# Edits to a minibinder against a YlxR domain protein

The target is a YlxR domain-containing protein from an unclassified Chloroflexota bacterium, possibly one domain of it: MAKHIPQRTCIACRTARAKRELVRVVRTDVNHIQADATGKKAGRGAYLCRQRECWEEVLSSRGRLEHALKLQAPLDPQDLVRLREFAATLPPRPIETAVRQNKTE

The starting binder is a helical chain of 71 residues: SLADEIRRLAEAAKKLPSSSSDDIAERMSKMAAKYDERLSEILNDASNIIAQNMGDRKKAIRELDYLMKEL

Predicted complex (target, then binder):
Amino acid sequence: MAKHIPQRTCIACRTARAKRELVRVVRTDVNHIQADATGKKAGRGAYLCRQRECWEEVLSSRGRLEHALKLQAPLDPQDLVRLREFAATLPPRPIETAVRQNKTE
Amino acid sequence: SLADEIRRLAEAAKKLPSSSSDDIAERMSKMAAKYDERLSEILNDASNIIAQNMGDRKKAIRELDYLMKEL
């Protein structure tokens, strides 16, 4: 009998992955959004890959995070700054970060 | 018991259309603030599955069923 590995779906790329490969973003009771790396903060949550590009896609798109978390107001600009700072700590997408080759080399 | 209540909420969510189960997801998220770390994590996960993953309903139900075994 195969052991179940919890799966969740990234709201950016829509890929289902093992939950541990994702980071939770949570809406608090005061309508603020923050990264929740442990998954233990109370509130509505959504998951994003541990890939900087998924975070950048969602954070640059108005409405995606607001809809997923049922925000009643636009995303607070300070929350956006903090989320982008957190995203900068994440590794880049492995395959899509391949360096472009110089044509002479 | 609390575990039985959580299981009943999950079963109710399975029976509702995705557009109607959001109140259950919100309720579970609020419950998560009241309990210890383990139950809070289970409630947060159940809320997420109900709120975000019911578009693939068969898979979401399977994930909920696995999660309820952790209770």

The site is rich in positive charge. The target presents Arg8, Arg24, Arg27 and Arg44 from strands, Lys19 from a helix, and a loop running from Gly39 to Gly43. The binder's helix 2 lies against target Arg27 and Arg44, helix 3 against Arg8, Arg24 and Tyr47, and helix 4 against His4 and Gln7.

All structures and binding effects described here are predictions, and none has been measured. Each step is compared with the reference, the best design up to that point.

## 1. Positions 29 and 40

The binder takes two edits, serine 29 to alanine in helix 2 and serine 40 to arginine in helix 3. Ser29 rests against target Gly43 and Arg44, while Ser40 only grazes target Lys40.

The variant is superior by the score and becomes the reference, carrying both edits forward. Ala29 keeps the same partners, and Arg40 brushes target Lys40 and Ala42. Alanine stays small and favors a helix, which may help, but the contacts change little and neither edit can be credited alone.

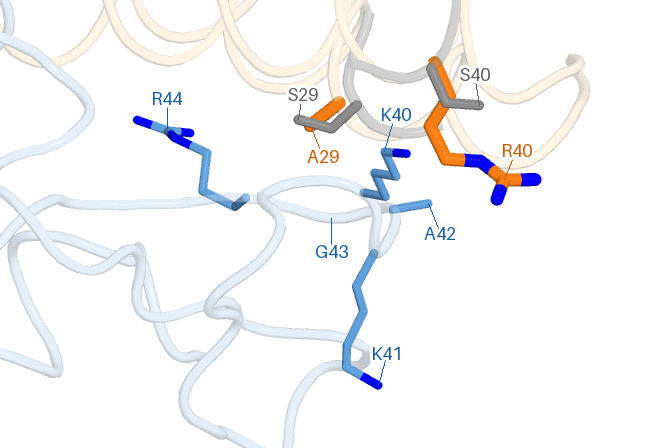
Serine 29 to alanine and serine 40 to arginine beside target Lys40 through Arg44, with old side chains gray, new ones orange and target residues blue. Throughout, dashed lines are the polar contacts of just the one model drawn; the discussion ignores those that don't recur across predictions.

## 2. Positions 33 and 66

Alanine 33 to leucine, in helix 2, is paired with tyrosine 66 to threonine, in helix 4. Ala33 lightly touches target Ala42, and Tyr66 leans on target His4.

By the score the pair is far inferior, and no reliable complex is predicted. Leucine may crowd the target's loop, or threonine may be too short to replace a ring against the histidine.

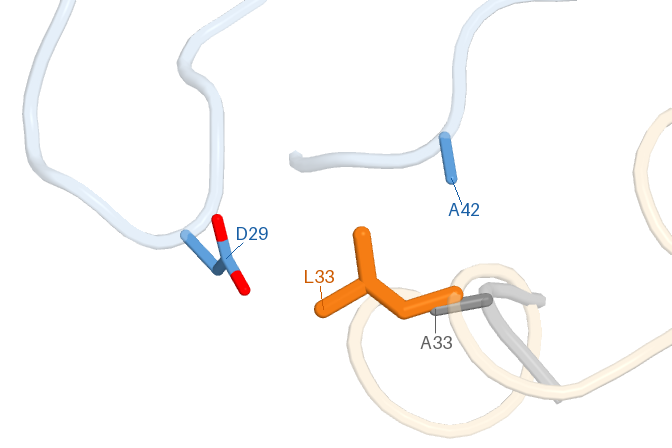
Alanine 33 to leucine, with target Asp29 and Ala42.

## 3. Position 44

The edit is asparagine 44 to aspartate, in helix 3. The binder's Asn44 lies against target Arg24 and hydrogen-bonds to the backbone of target Gly39 and Lys41.

This variant is far inferior by the score, and its placement on the target is uncertain. Asparagine's amide can donate hydrogen bonds, whereas a charged carboxylate only accepts them. The loop's backbone probably needs that donor, even with an arginine nearby to welcome an acid.

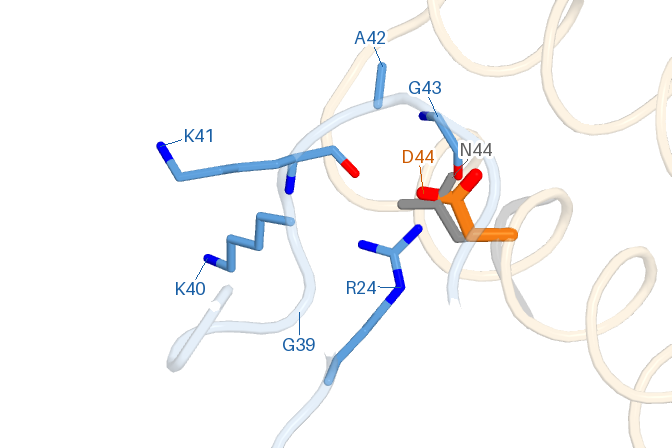
Asparagine 44 to aspartate, with target Arg24 and Gly39 through Gly43.

## 4. Position 52

Glutamine 52, which sits in helix 3 against target Ala46, is changed to leucine.

The score marks the result as far inferior, with no dependable binding arrangement. A branched, nonpolar side chain may fit poorly beside the target's strand, where glutamine is flexible and polar, but the lone contact does not explain so large a loss.

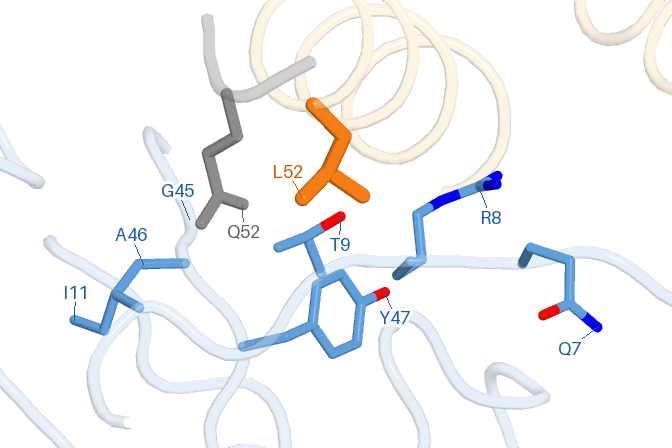
Glutamine 52 to leucine, laid onto the earlier design's pose, with target Gln7, Arg8, Thr9, Ile11 and Gly45 through Tyr47.

## 5. Positions 29 and 63

This step combines alanine 29 to glutamate with glutamate 63 to glutamine. Ala29 nestles against target Gly43 and Arg44. From helix 4, Glu63 forms a salt bridge with target Arg8, hydrogen-bonds to His4 and the backbone of Gln7, and lies against Gln7.

The combination is far inferior by the score and cannot be placed with confidence. Glutamate may be too large for position 29, and neutral glutamine cannot keep the salt bridge. Either could be responsible.

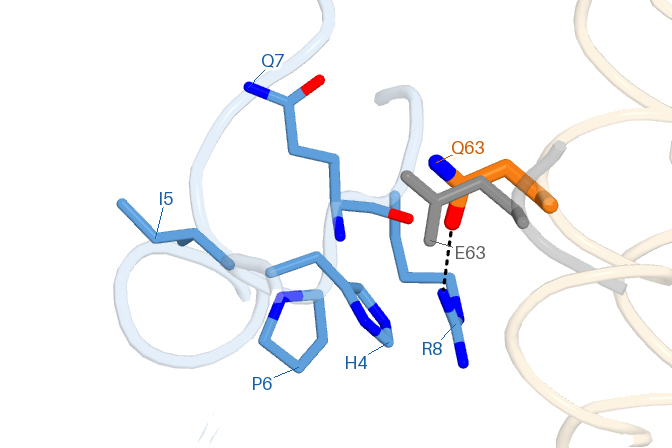
Glutamate 63 to glutamine, with target His4 through Arg8.

## 6. Position 48

In helix 3, asparagine 48 is changed to aspartate. Asn48 rests against target Tyr47.

By the score this variant is far superior, and it becomes the reference. Asp48 forms a salt bridge with target Arg24, hydrogen-bonds to Tyr47 and the backbone of Gly45, and fits closely against both. The binder's Ala32 also comes to rest on target Ala42.

The carboxylate likely succeeds because it meets a positive charge and hydrogen-bond donors together. The same substitution fares very differently at position 44, so an acid's value appears to depend on its immediate partners.

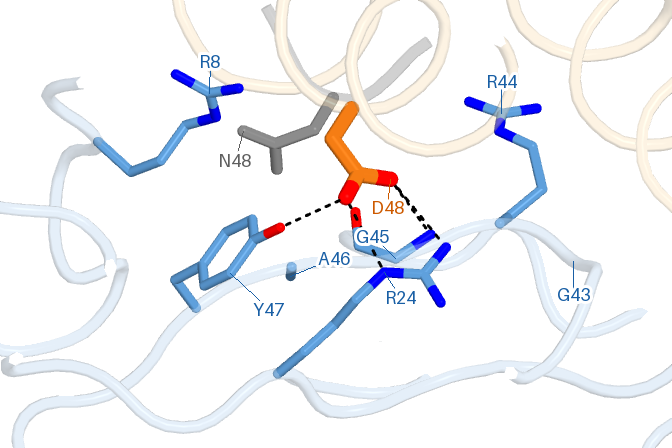
Asparagine 48 to aspartate, with target Arg8, Arg24 and Gly43 through Tyr47.

## 7. Position 48

Aspartate 48 to glutamate adds a methylene to the side chain that engages target Arg24, Gly45 and Tyr47.

The longer acid is far inferior by the score. Glu48 keeps the salt bridge and hydrogen bonds and also presses against target Arg24. In helix 2, however, Ala29 loses target Gly43 and Ala32 loses target Ala42. The extra length may hold the binder away from the loop, spoiling the wider fit while the local chemistry survives.

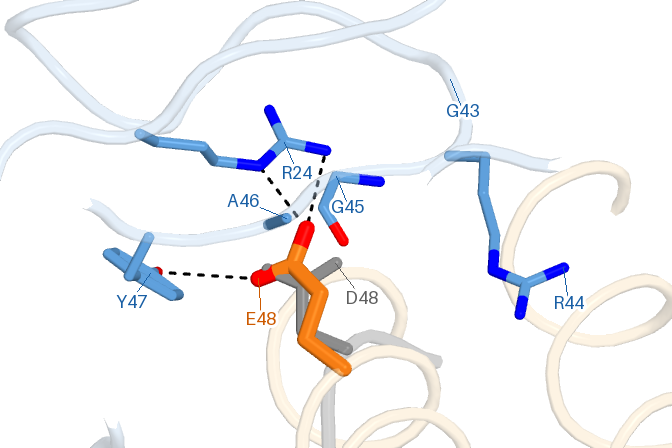
Aspartate 48 to glutamate, with target Arg24 and Gly43 through Tyr47.

## 8. Positions 37 and 69

The edits are glutamate 37 to aspartate, in a loop, and lysine 69 to glutamate, in helix 4. Neither original residue has a lasting contact with the target.

The score is essentially unchanged, and the reference stays. The new residues also remain clear of the target, suggesting that negative charge added away from the interface offers little.

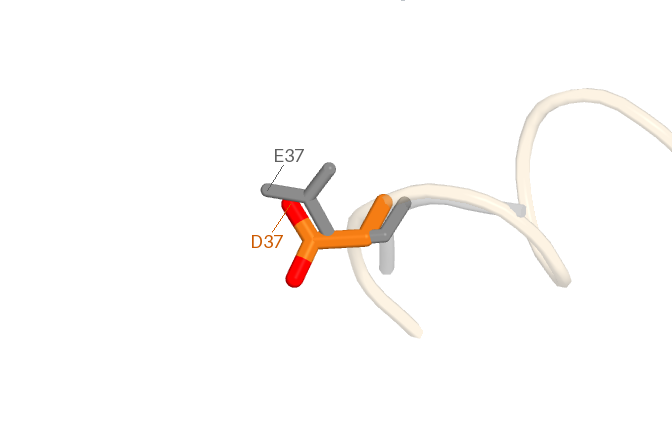
Glutamate 37 to aspartate, with no target residue near enough to draw.

## 9. Positions 21 and 37

Serine 21 to leucine, in helix 2, accompanies glutamate 37 to aspartate. Both positions lack a regular partner on the target.

The variant is level with the reference by the score and is not kept. Neither new side chain finds a partner, so leucine apparently has no target surface to cover. The binder's Glu41 gains a contact with target Lys40, to no evident benefit.

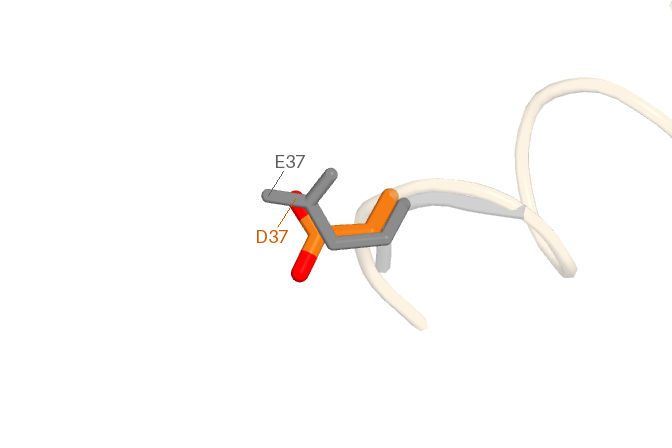
Glutamate 37 to aspartate, too far from the target for any of its residues to appear.

## 10. Position 53

Asparagine 53, in the loop after helix 3, is changed to aspartate. It hydrogen-bonds to target Thr9 in the starting design but only skims it in the reference.

By the score the two designs are comparable, and the reference stands. Asp53 has no persistent target contact, so the lost touch was probably worth little.

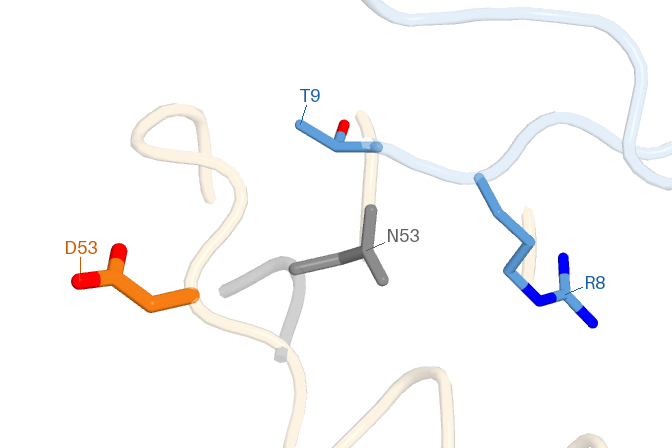
Asparagine 53 to aspartate, with target Arg8 and Thr9.

## 11. Position 51

The edit is alanine 51 to valine, in helix 3, where Ala51 just reaches target Arg44.

Valine is inferior by the score. Its own contact remains marginal, but others shift. The binder's Asp22 gains a salt bridge with target Lys70, and Asn44 a hydrogen bond to the backbone of target Gly43. Meanwhile Glu26 no longer lies against target Arg44, Asp48 no longer lies against target Gly45, and Arg40 loses a hydrogen bond to the backbone of target Lys40. The branched side chain may nudge the binder into a poorer fit.

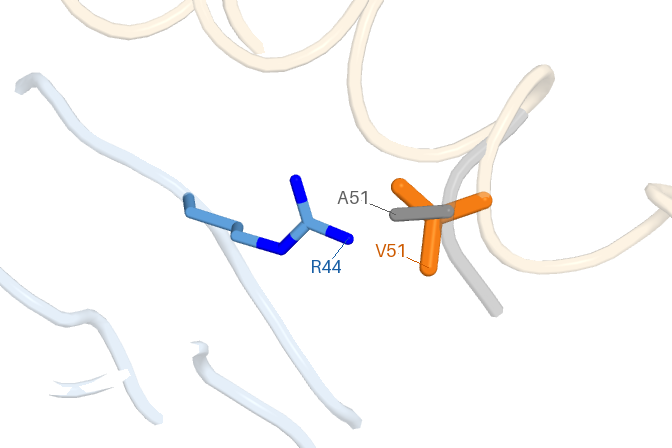
Alanine 51 to valine, with target Arg44.

## 12. Positions 26 and 40

Glutamate 26 to alanine comes with arginine 40 to phenylalanine. In helix 2, Glu26 forms salt bridges with target Arg27 and Arg44 and lies along the latter. Arg40 hydrogen-bonds to the backbone of target Lys40.

The score shows this pair to be far inferior, and the prediction settles on no trustworthy complex. Both edits remove polar groups that engage the target, a plausible cause, though their shares cannot be separated.

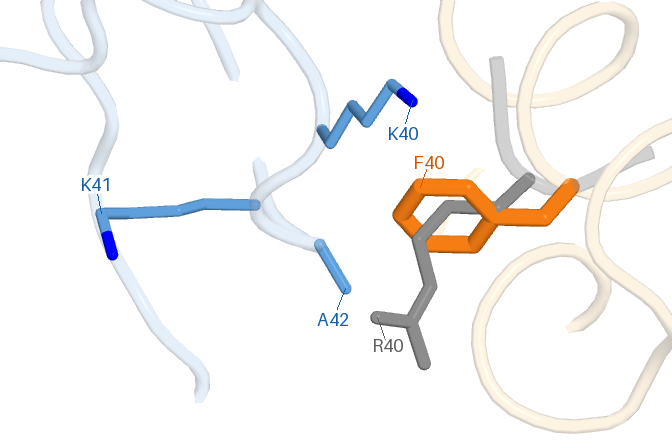
Arginine 40 to phenylalanine, with target Lys40, Lys41 and Ala42.

## 13. Position 41

Glutamate 41, in helix 3, is shortened to aspartate. It pairs with target Lys19 in the starting design but has no stable partner in the reference.

The score hardly moves, and the edit is not retained. Asp41 forms a salt bridge with target Lys40, but the binder's Arg40 now lies close to that same lysine. Attraction and repulsion may cancel.

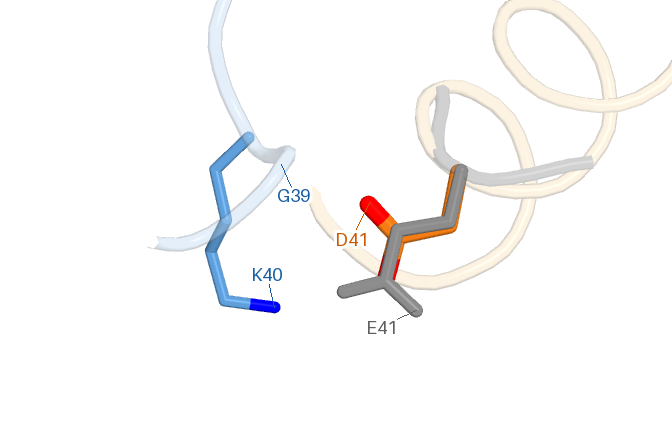
Glutamate 41 to aspartate, with target Gly39 and Lys40.

## 14. Positions 29 and 66

Alanine 29 to methionine is combined with tyrosine 66 to arginine. Ala29 sits against target Gly43 and Arg44, and Tyr66 against target His4.

Together the edits are far inferior by the score, leaving the binder's position in doubt. Methionine may overfill a space that suits alanine, while arginine trades a ring for positive charge near a basic surface. Neither effect is isolated.

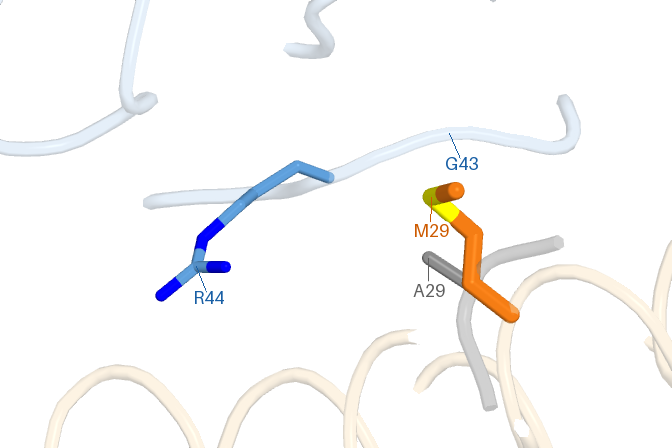
Alanine 29 to methionine, with target Gly43 and Arg44.

## 15. Position 63

Glutamate 63 to alanine removes the carboxylate that engages target His4, Gln7 and Arg8.

By the score, the variant is far inferior. Ala63 makes no steady contact, and helix 2 loosens as well: Glu26 and Ala29 no longer lie against target Arg44, and Ala32 leaves target Ala42. The binder's Glu37 and Glu41 now touch target Lys40. Glu63 thus appears to anchor the whole arrangement, which also fits the outcome of step 5.

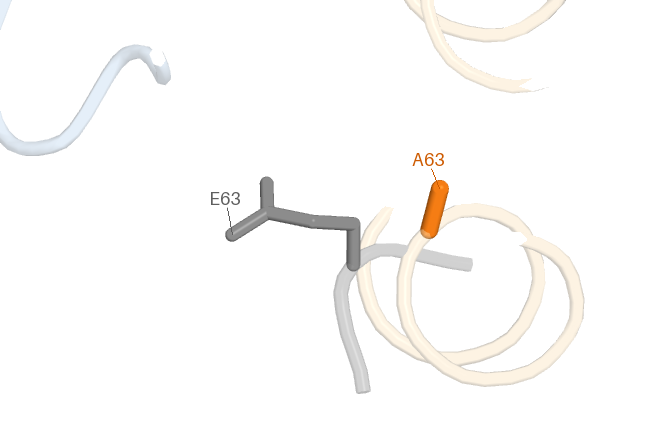
Glutamate 63 to alanine, with the old binder laid onto the new pose and no target residue near enough to draw.

## 16. Positions 37 and 62

Glutamate 37 to aspartate is joined by arginine 62 to glutamate, in helix 4. Neither original residue consistently touches the target.

The result is about even by the score, so the reference remains. The replacements make no lasting contacts either. Even beside Glu63, a charge reversal seems to matter little without a partner.

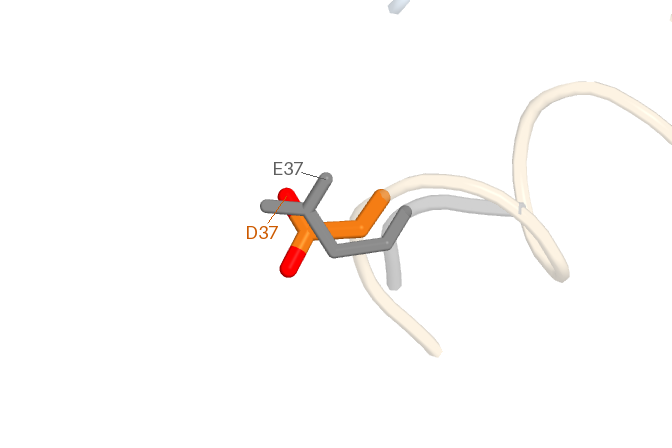
Glutamate 37 to aspartate, with no target residue in range.

## 17. Positions 48 and 66

The edits are aspartate 48 to glutamate and tyrosine 66 to phenylalanine. Asp48 engages target Arg24, Gly45 and Tyr47, and Tyr66 rests on target His4.

This design is far inferior by the score. Phe66 preserves the histidine contact and Glu48 keeps its partners, but Ala29 and Ala32 again lose target Gly43 and Ala42. Glu48 alone does the same in step 7, so it is probably sufficient cause, and the effect of phenylalanine remains open.

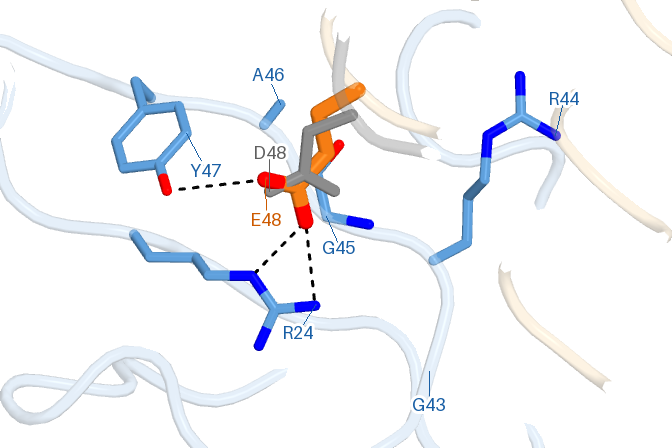
Aspartate 48 to glutamate, with target Arg24 and Gly43 through Tyr47.

## What this target wants

The best design is the reference from step 6: SLADEIRRLAEAAKKLPSSSSDDIAERMAKMAAKYDERLREILNDASDIIAQNMGDRKKAIRELDYLMKEL

It carries serine 29 to alanine, serine 40 to arginine and asparagine 48 to aspartate. It is far superior to the start by the score, and its interface is predicted with confidence.

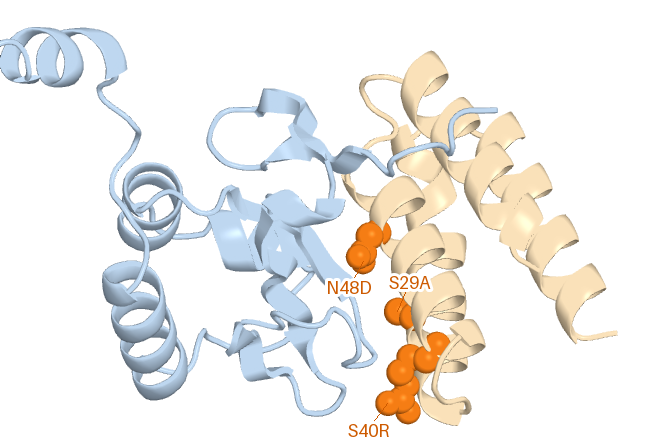
The final complex, with the target pale blue, the binder pale orange and the side chains that differ from the start as orange spheres.

The predictions favor precisely placed acids. The clearest cases are a short aspartate at binder position 48, meeting target Arg24, Gly45 and Tyr47, and a glutamate at 63, meeting target His4, Gln7 and Arg8. Position 44 favors a neutral amide for the backbone of the target's loop, and glutamine is preferred over leucine at 52.

Other parts of the modelled interface are not tested singly. The binder's Asp22 and Glu26 pair with target Arg44, Glu26 also with Arg27, and Asp45 with Arg8 and Lys19. Arg40 reaches the backbone of target Lys40, Ile49 lies against target Arg8, and Tyr66 offers a ring to target His4.

The predictions also favor a close approach, with alanine at binder position 51 and, less certainly, small residues at 29, 32 and 33 beside target Ala42 through Arg44. They argue against lengthening Asp48, charging Asn44, truncating Glu63 or adding bulk where the chains nearly meet. Extra negative charge without a partner brings no predicted gain in binding, even against so basic a target.